An arginine on a strand of UPF0235 protein GW769_09940, from Alphaproteobacteria, marked out this site, offering a binder both a positive charge and a long side chain to lie against.

The target sequence: MKLTEHNNKVRLLVKLTPSASQNKLVSLEEDLLGEVILKAMVTVVPEKGQANKALIKLFSKSLNLPKSAFEIVRGELSRTKLFEIDCTAKELLQKFQSLKLP

The starting binder, a nanobody: EVQLVESGGGLVQPGGSLRLSCAASGFTSGVPIYAWFRQAPGKEREFVAESFLNFNTDYGASVVGRFTMSRDDSKNTVYLQMNSLRAEDTAVYYCAAFGLSPRADVPDYWGQGTLVTVSS

This is the structural model for those sequences.
């Protein structure tokens, strides 16, 4: 599994399920084209940016990085978003491995 | 030049059906994400549906079970089948295409919209 770096940050596709039963990082998967996708869920509704803020909070807590390390660079209104994460690919993979995501 | 052109909007009675189309042109490669959004007067733009190539189609809670999105990549066209229409479905419907590749920095594209009016 290979994470894409752009300008010394990681770019990662995230598929968000809002209005879920819990806040959770669900899985780290590859699509049929080899793109790595992180699936996540948040309990808040997808209105006025609430789901995006909850998602960044979840990332910050789960990956032990400040909220400022996370930016949605594309697809802010979309269920599938492109994040930029201020972390090396090696460090981020180690963090995901520690969480034992499926 | 990249263009998204919606069609199929119009006036329909409650309980009726409409099929929206979005013709995409000017893309040099496949589009990973097509989506439908809508905007009612005085309201924020609302997510309706999203199709990502290798995943199930996602729907907004207000339309799930009534709307079906599909795509025909051979024609570069996406569709939104709207059934059991209600007055609250009245809105301008927008087609969108998102270039969410981690390896490419491409802009998001939006159509101009097509008006759907649900009224008796």
């Amino acid at each position: 599994m290979k994470l894409t770096e752009h300008n010394n940050k990681v770019r990662l596709l995230v598929k968000l399920t809002p209005s879920a039963s819990q806040n959770k990082l669900v899985s780290l998967e590859e699509d049929l084209l080899g793109e790595v996708i992180l699936k996540a869920m948040v309990t808040v509704v997808p209105e006025k940016g609430q789901a995006n803020k909850a998602l960044i909070k979840l990332f910050s807590k789960s990956l032990n990085l400040p909220k400022s390390a996370f930016e949605i660079v594309r697809g802010e209104l979309s269920r599938t978003k492109l994040f930029e994460i201020d972390c090396t690919a090696k460090e981020l993979l180690q963090k995901f491995q520690s969480l034992k995501l499926p | 030049e990249v263009q998204l052109v919606e069609s199929g909007g119009g006036l329909v009675q409650p309980g009726g059906s409409l099929r929206l189309s979005c013709a995409a042109s000017g893309f040099t490669s496949g589009v990973p994400i097509y989506a439908w959004f809508r905007q009612a007067p005085g309201k924020e733009r609302e997510f309706v549906a999203e199709s990502f190539l290798n995943f199930n189609t996602d729907y907004g809670a207000s339309v799930v079970g009534r709307f079906t999105m599909s795509r025909d990549d051979s024609k570069n066209t996406v569709y939104l089948q709207m059934n059991s229409l209600r007055a609250e479905d009245t809105a301008v419907y927008y087609c969108a295409a998102f270039g969410l590749s981690p390896r490419a920095d491409v802009p998001d594209y939006w159509g101009q919209g097509t008006l759907v009016t649900v009224s008796s």

Numbering runs sequentially along each chain, not by an antibody scheme. Every structure and every shift in binding came from computation, with no experimental check.

At the start, CDR3 lay across that arginine, target R74, and reached target L13 and E35. CDR2 stretched from target D31 to T80, while framework aromatics met target L77 and R79. Each variant was built on the best design so far, and only improvements were carried forward.

## Variant 1: I33R/N54R

I33 in CDR1 rested on target T80, and N54 in CDR2 on target D31 and L32. Next to the starting design, the variant was predicted to bind far worse. It found no reliable docking position. Two added arginines may have been hard to accommodate at a site already rich in basic residues.

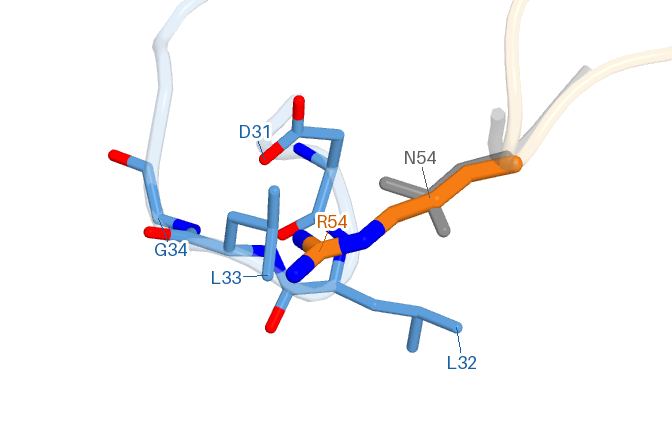
N54R, overlaid on the earlier pose near target D31, L32, L33 and G34, with the old side chain gray, the new one orange and target residues blue. Throughout, dashed lines are the polar contacts of just the one model drawn; only those that persist from model to model count as bonds in the text.

## Variant 2: G99L/D108E

In CDR3, G99 and D108 only grazed target R74, with D108 also near target G75. By the model's reckoning, this was a stronger binder, and both substitutions were kept. E108 lay against target R74 and hydrogen-bonded to the G75 backbone, while binder D105 gained a salt bridge to target R11. Glutamate's extra reach plausibly helped, though L99, without a stable contact, might have shaped the loop.

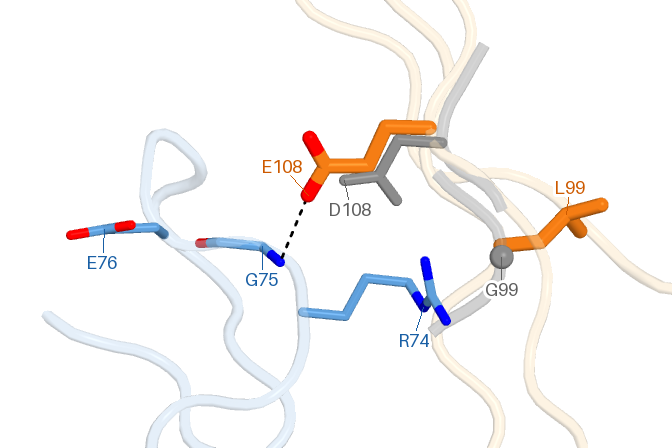
G99L/D108E beside target R74, G75 and E76.

## Variant 3: Y59K/D105W

Y59 in CDR2 skimmed target R79, and D105 in CDR3 paired with target R11. Predicted engagement fell relative to the best design so far. K59 remained marginal, while W105 settled on target R74. That packing probably failed to repay the lost salt bridge.

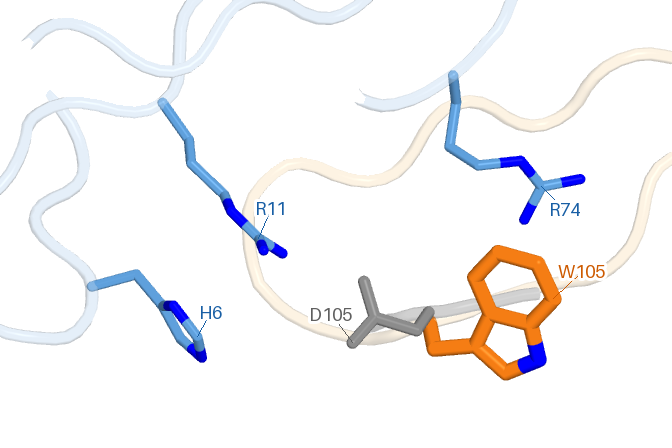
D105W with target H6, R11 and R74.

## Variant 4: V106G/P107S

In CDR3, V106 made a backbone hydrogen bond to target R74, which P107 only brushed. The modelled interface became stronger, and both substitutions were carried forward. Neither new residue made much contact, but binder S101 now bonded to target R74 and binder V31 reached target L33. A more flexible loop may have settled better, despite losing the salt bridge and hydrogen bond gained in variant 2.

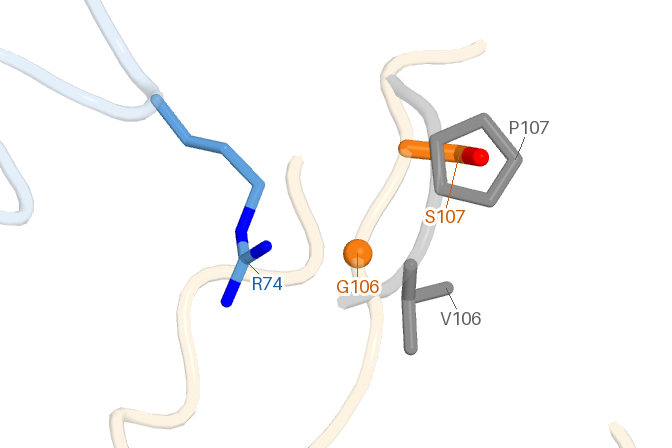
V106G/P107S next to target R74.

## Variant 5: D58N/F98M

D58 in CDR2 formed a salt bridge with target K15 and touched R79; F98 in CDR3 covered target S78. This variant was expected to grip far worse. M98 still met target S78, but N58 hardly reached target K15. Removing a negative charge between two basic residues was the likelier cause.

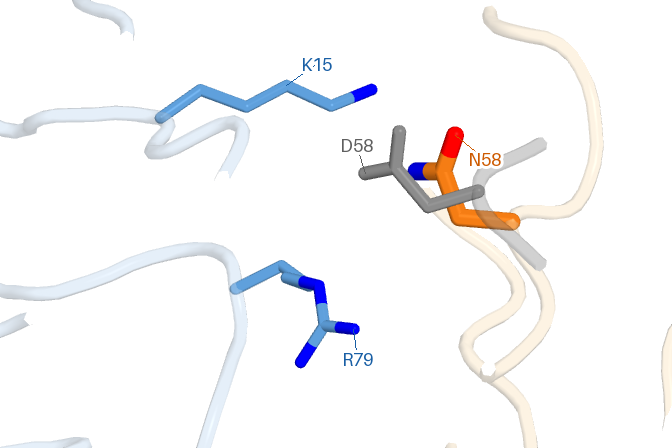
D58N with target K15 and R79.

## Variant 6: N54A/L100D

N54 touched target L32, while L100 in CDR3 nestled among target R74, G75 and T80. The pair was dropped, with much weaker predicted binding. A54 made little contact, and in a shifted pose D100 sat near target D31. Lost hydrophobic packing and repulsion between the two acids probably both hurt.

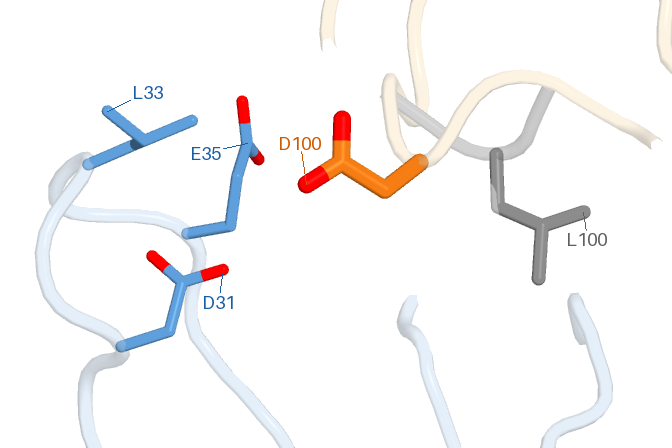
L100D near target D31, L33 and E35, with the old binder overlaid on the new pose.

## Variant 7: L53I/G106Y

L53 in CDR2 leaned on target D31 and L33, and G106 skimmed target R74. Next to the best design so far, the variant was predicted to bind far worse. Y106 packed against target R74, but I53 lost its hold and binder S101 its hydrogen bond. Branching at 53 or bulk at 106 may have distorted the loops.

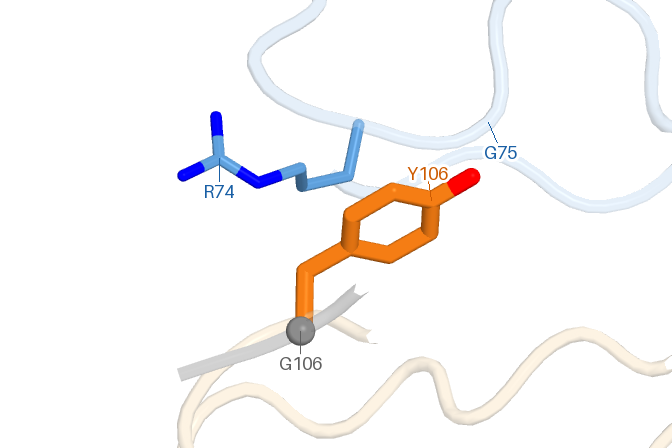
G106Y beside target R74 and G75.

## Variant 8: F55G/L100I

F55 in CDR2 spread over target K15, D31, I37 and K39; L100 met target R74, G75 and T80. The model judged this a weaker binder. I100 still packed, against target L13, R74 and T80, whereas G55 had no lasting contact. The missing aromatic ring seemed the main cost.

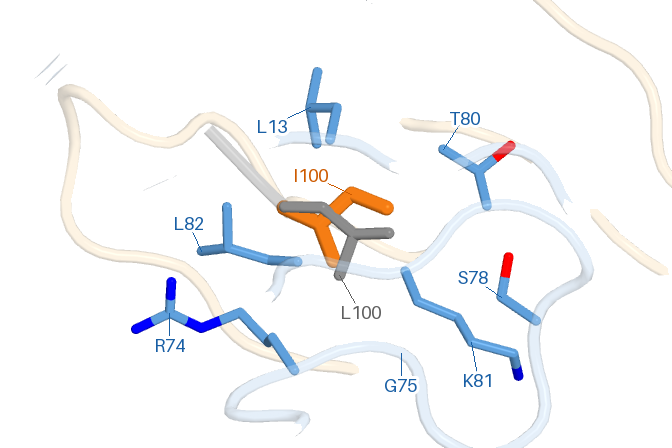
L100I among target L13, R74, G75 and T80.

## Variant 9: L53R

L53 lay against target D31 and L33. Computed engagement was comparable to the best design so far, so leucine stayed. R53 formed a salt bridge with target D31 and still touched L33. Losses elsewhere, including binder V31's packing, may have offset the new charge pair.

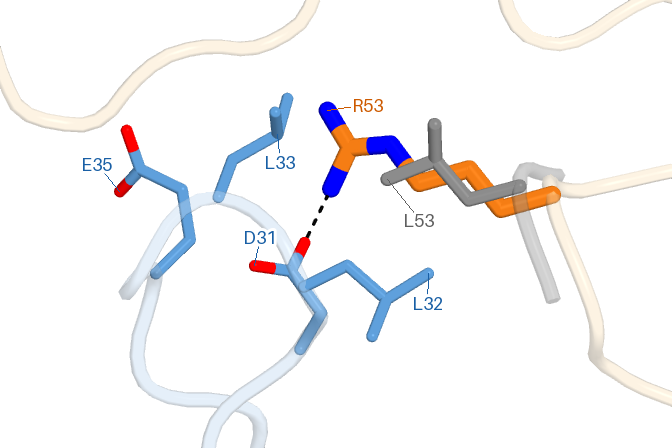
L53R with target D31, L32, L33 and E35.

## Variant 10: S101Y/R103L

In CDR3, S101 bonded through its backbone to target R74, while R103 hydrogen-bonded to target T4 and paired with E35. The predicted interface weakened. Y101 found target L33 and E35, and L103 found target T4, R11 and L82. Packing apparently could not replace those polar interactions.

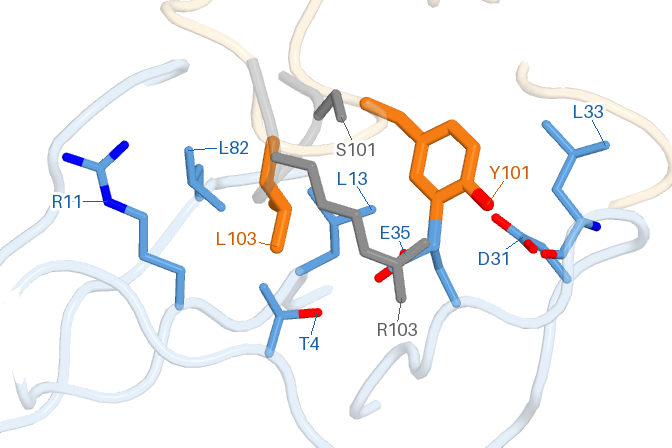
S101Y/R103L among target T4, R11, L33, E35 and L82.

## Variant 11: N56Y

N56 in CDR2 scarcely reached target K15. With tyrosine, the expected grip was about the same, and the substitution was not kept. Y56 lay on target K15 and hydrogen-bonded to T80, but binder E50 lost a bond to that threonine, suggesting an even trade.

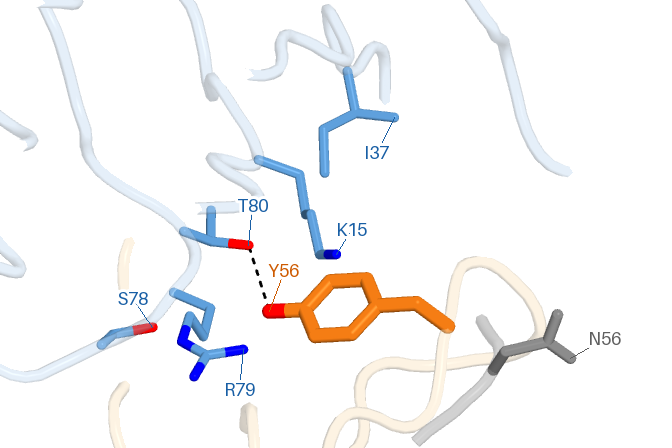
N56Y near target K15, I37 and T80.

## Variant 12: I33L

Binder I33 sat on target T80. This substitution was a keeper, with better predicted binding. Leucine touched the same threonine, while binder N56 and E108 gained hydrogen bonds to target K15 and G75, respectively, and some other contacts lapsed. Its different shape may have eased the surrounding fit, though the local contact alone did not explain the gain.

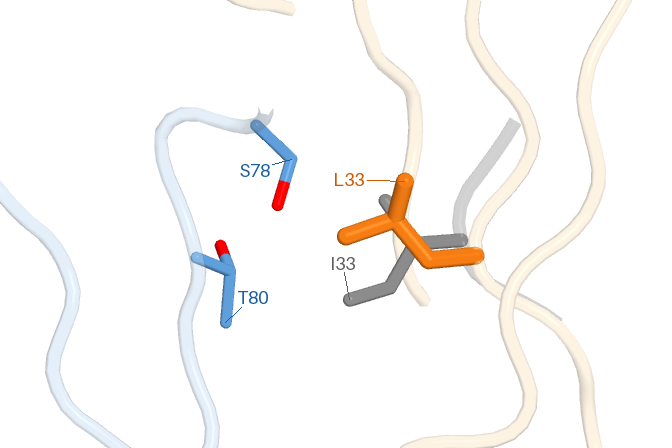
I33L beside target S78 and T80.

## Variant 13: T57P

T57 in CDR2 had no persistent contact with the target. Against the best design so far, the variant was predicted to bind worse. P57 made none either, but neighbouring N56 lost its backbone bond to target K15. Proline probably constrained the backbone unfavorably.

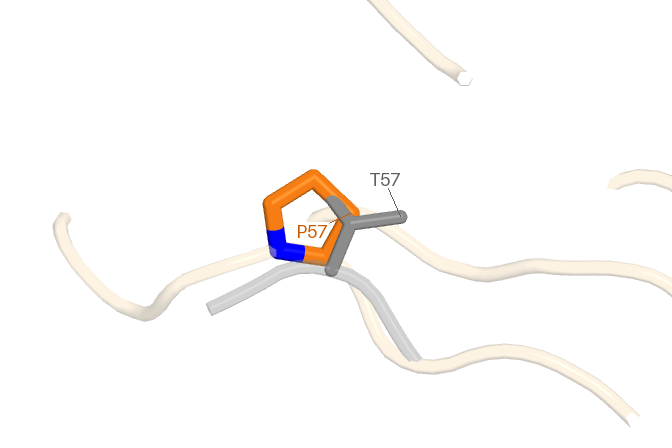
T57P, with no target residue close enough to draw.

## Variant 14: F52L/F55W

In CDR2, F52 covered target T80, and F55 covered target D31, I37 and K39. By the model's reckoning, this was a weaker binder. L52 only grazed the threonine, and W55 had no settled contact. Leucine may have been too small and tryptophan too large.

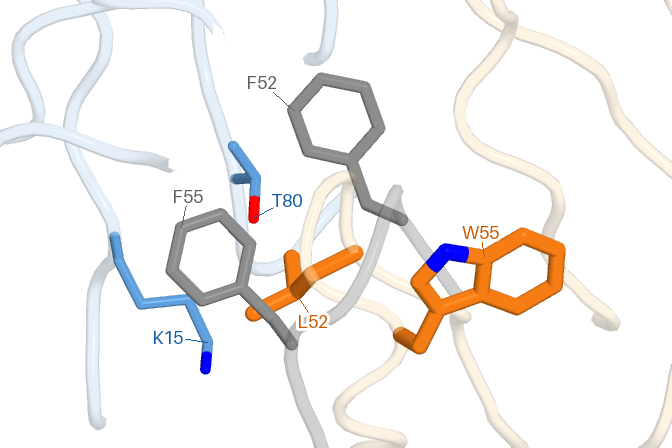
F52L/F55W near target K15 and T80, with the old binder overlaid on the new pose.

## Variant 15: E50R/L53F

E50 in CDR2 hydrogen-bonded to the backbone of target R79 and T80 and to the T80 side chain; L53 touched target D31 and L33. Predicted engagement fell sharply, and no dependable pose emerged. Reversing the charge near target K15 and R79 probably broke the network, although F53 could have contributed.

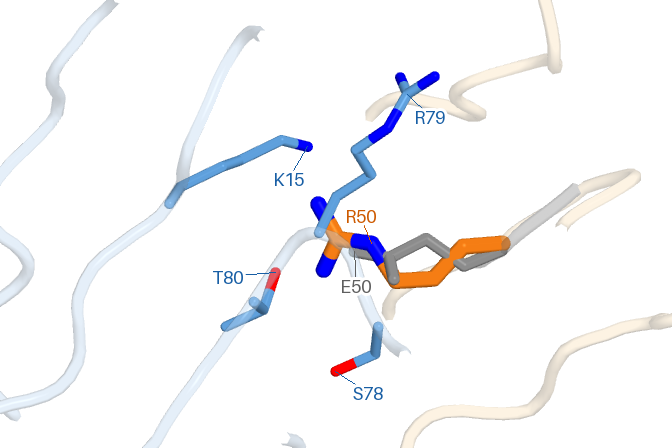
E50R, overlaid on the earlier pose near target K15, S78, R79 and T80.

## Variant 16: L53I/R103W

L53 rested on target D31 and L33, while R103 touched target T4 and paired with E35. The modelled interface became weaker. I53 retained its contacts this time, and W103 spread along the target from T4 to R11, hydrogen-bonding to T4. As in variant 10, broader packing seemed a poor exchange for the salt bridge.

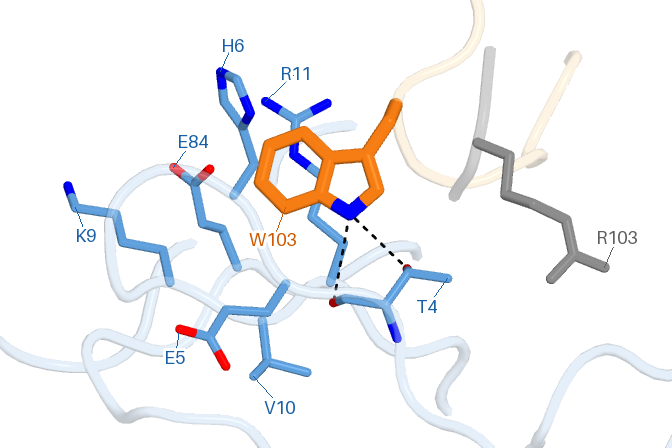
R103W with target T4, E5, H6, K9, V10 and R11.

## Variant 17: F98I

F98 lay on target S78. The variant was expected to grip about equally well, so phenylalanine stayed. I98 met target G75 instead, suggesting that this position tolerated other hydrophobic shapes. That also pointed toward D58N as the trouble in variant 5.

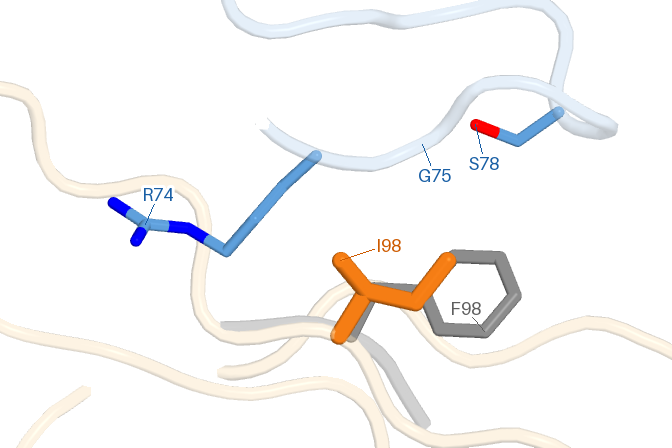
F98I beside target R74, G75 and S78.

## Variant 18: L33M/P102I

Binder L33 touched target T80, and P102 in CDR3 fitted among target T4, R11, L13, E35 and L82. The pair was discarded, with poorer predicted binding. M33 kept its contact, but I102 missed target L13 and L82. Proline's compact ring probably suited that hydrophobic patch better.

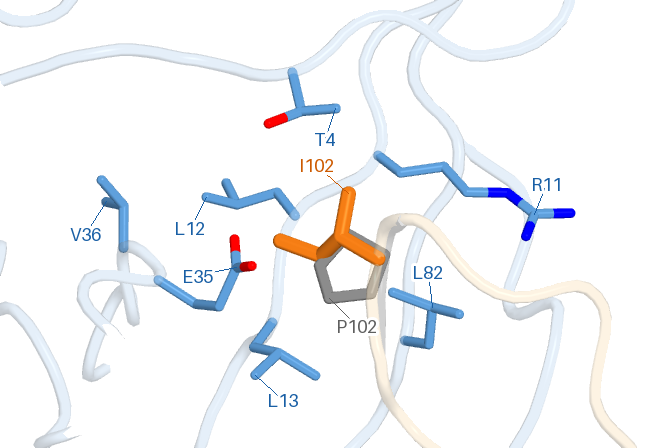
P102I among target T4, R11, L13, E35 and L82.

## Variant 19: E50D/D105Y

E50 hydrogen-bonded to target R79 and T80, while D105 now only brushed target R74. Next to the best design so far, the variant was predicted to bind worse. D50 lost those bonds, and Y105 added little contact. Aspartate preserved the charge but was apparently too short.

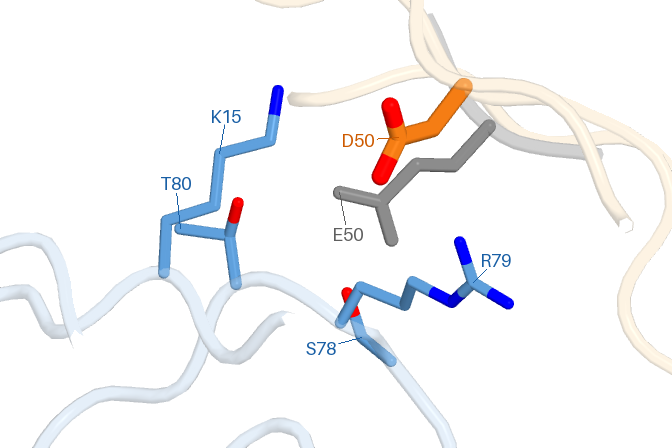
E50D with target K15, S78, R79 and T80.

## What the target wanted

The best design overall was variant 12, carrying I33L/G99L/V106G/P107S/D108E. It had a confidently modelled interface and was predicted to bind far better than the start.

Its sequence: EVQLVESGGGLVQPGGSLRLSCAASGFTSGVPLYAWFRQAPGKEREFVAESFLNFNTDYGASVVGRFTMSRDDSKNTVYLQMNSLRAEDTAVYYCAAFLLSPRADGSEYWGQGTLVTVSS

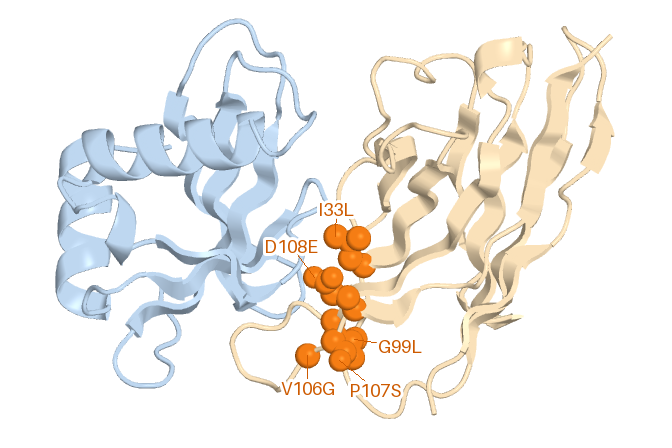
The final complex, with the target pale blue, the binder pale orange and the side chains that differ from the start as orange spheres.

The predictions favored an acidic CDR2 anchor, with E50 long enough to reach the backbone of target R79 and T80, and D58 paired with target K15. In CDR3 they favored R103 opposite target E35, and a loop that presented its backbone to target R74, with G99L/D108E and V106G/P107S each helping as a pair.

Around these, they favored closely fitting hydrophobic side chains: binder L33 and F52 on target T80, F55 on target I37 and K39, and L100 and P102 around target L13. Binder positions 53, 56 and 98 tolerated arginine, tyrosine and isoleucine, respectively, without gain.

They disfavored proline at binder position 57. Less certainly, because the substitutions came in pairs, they also disfavored shortening or reversing E50, neutralizing D58 or R103, putting charge at 33 or 100, and replacing the rings at 55 and 102. Well-placed charge and a close fit generally fared better in the predictions than added bulk.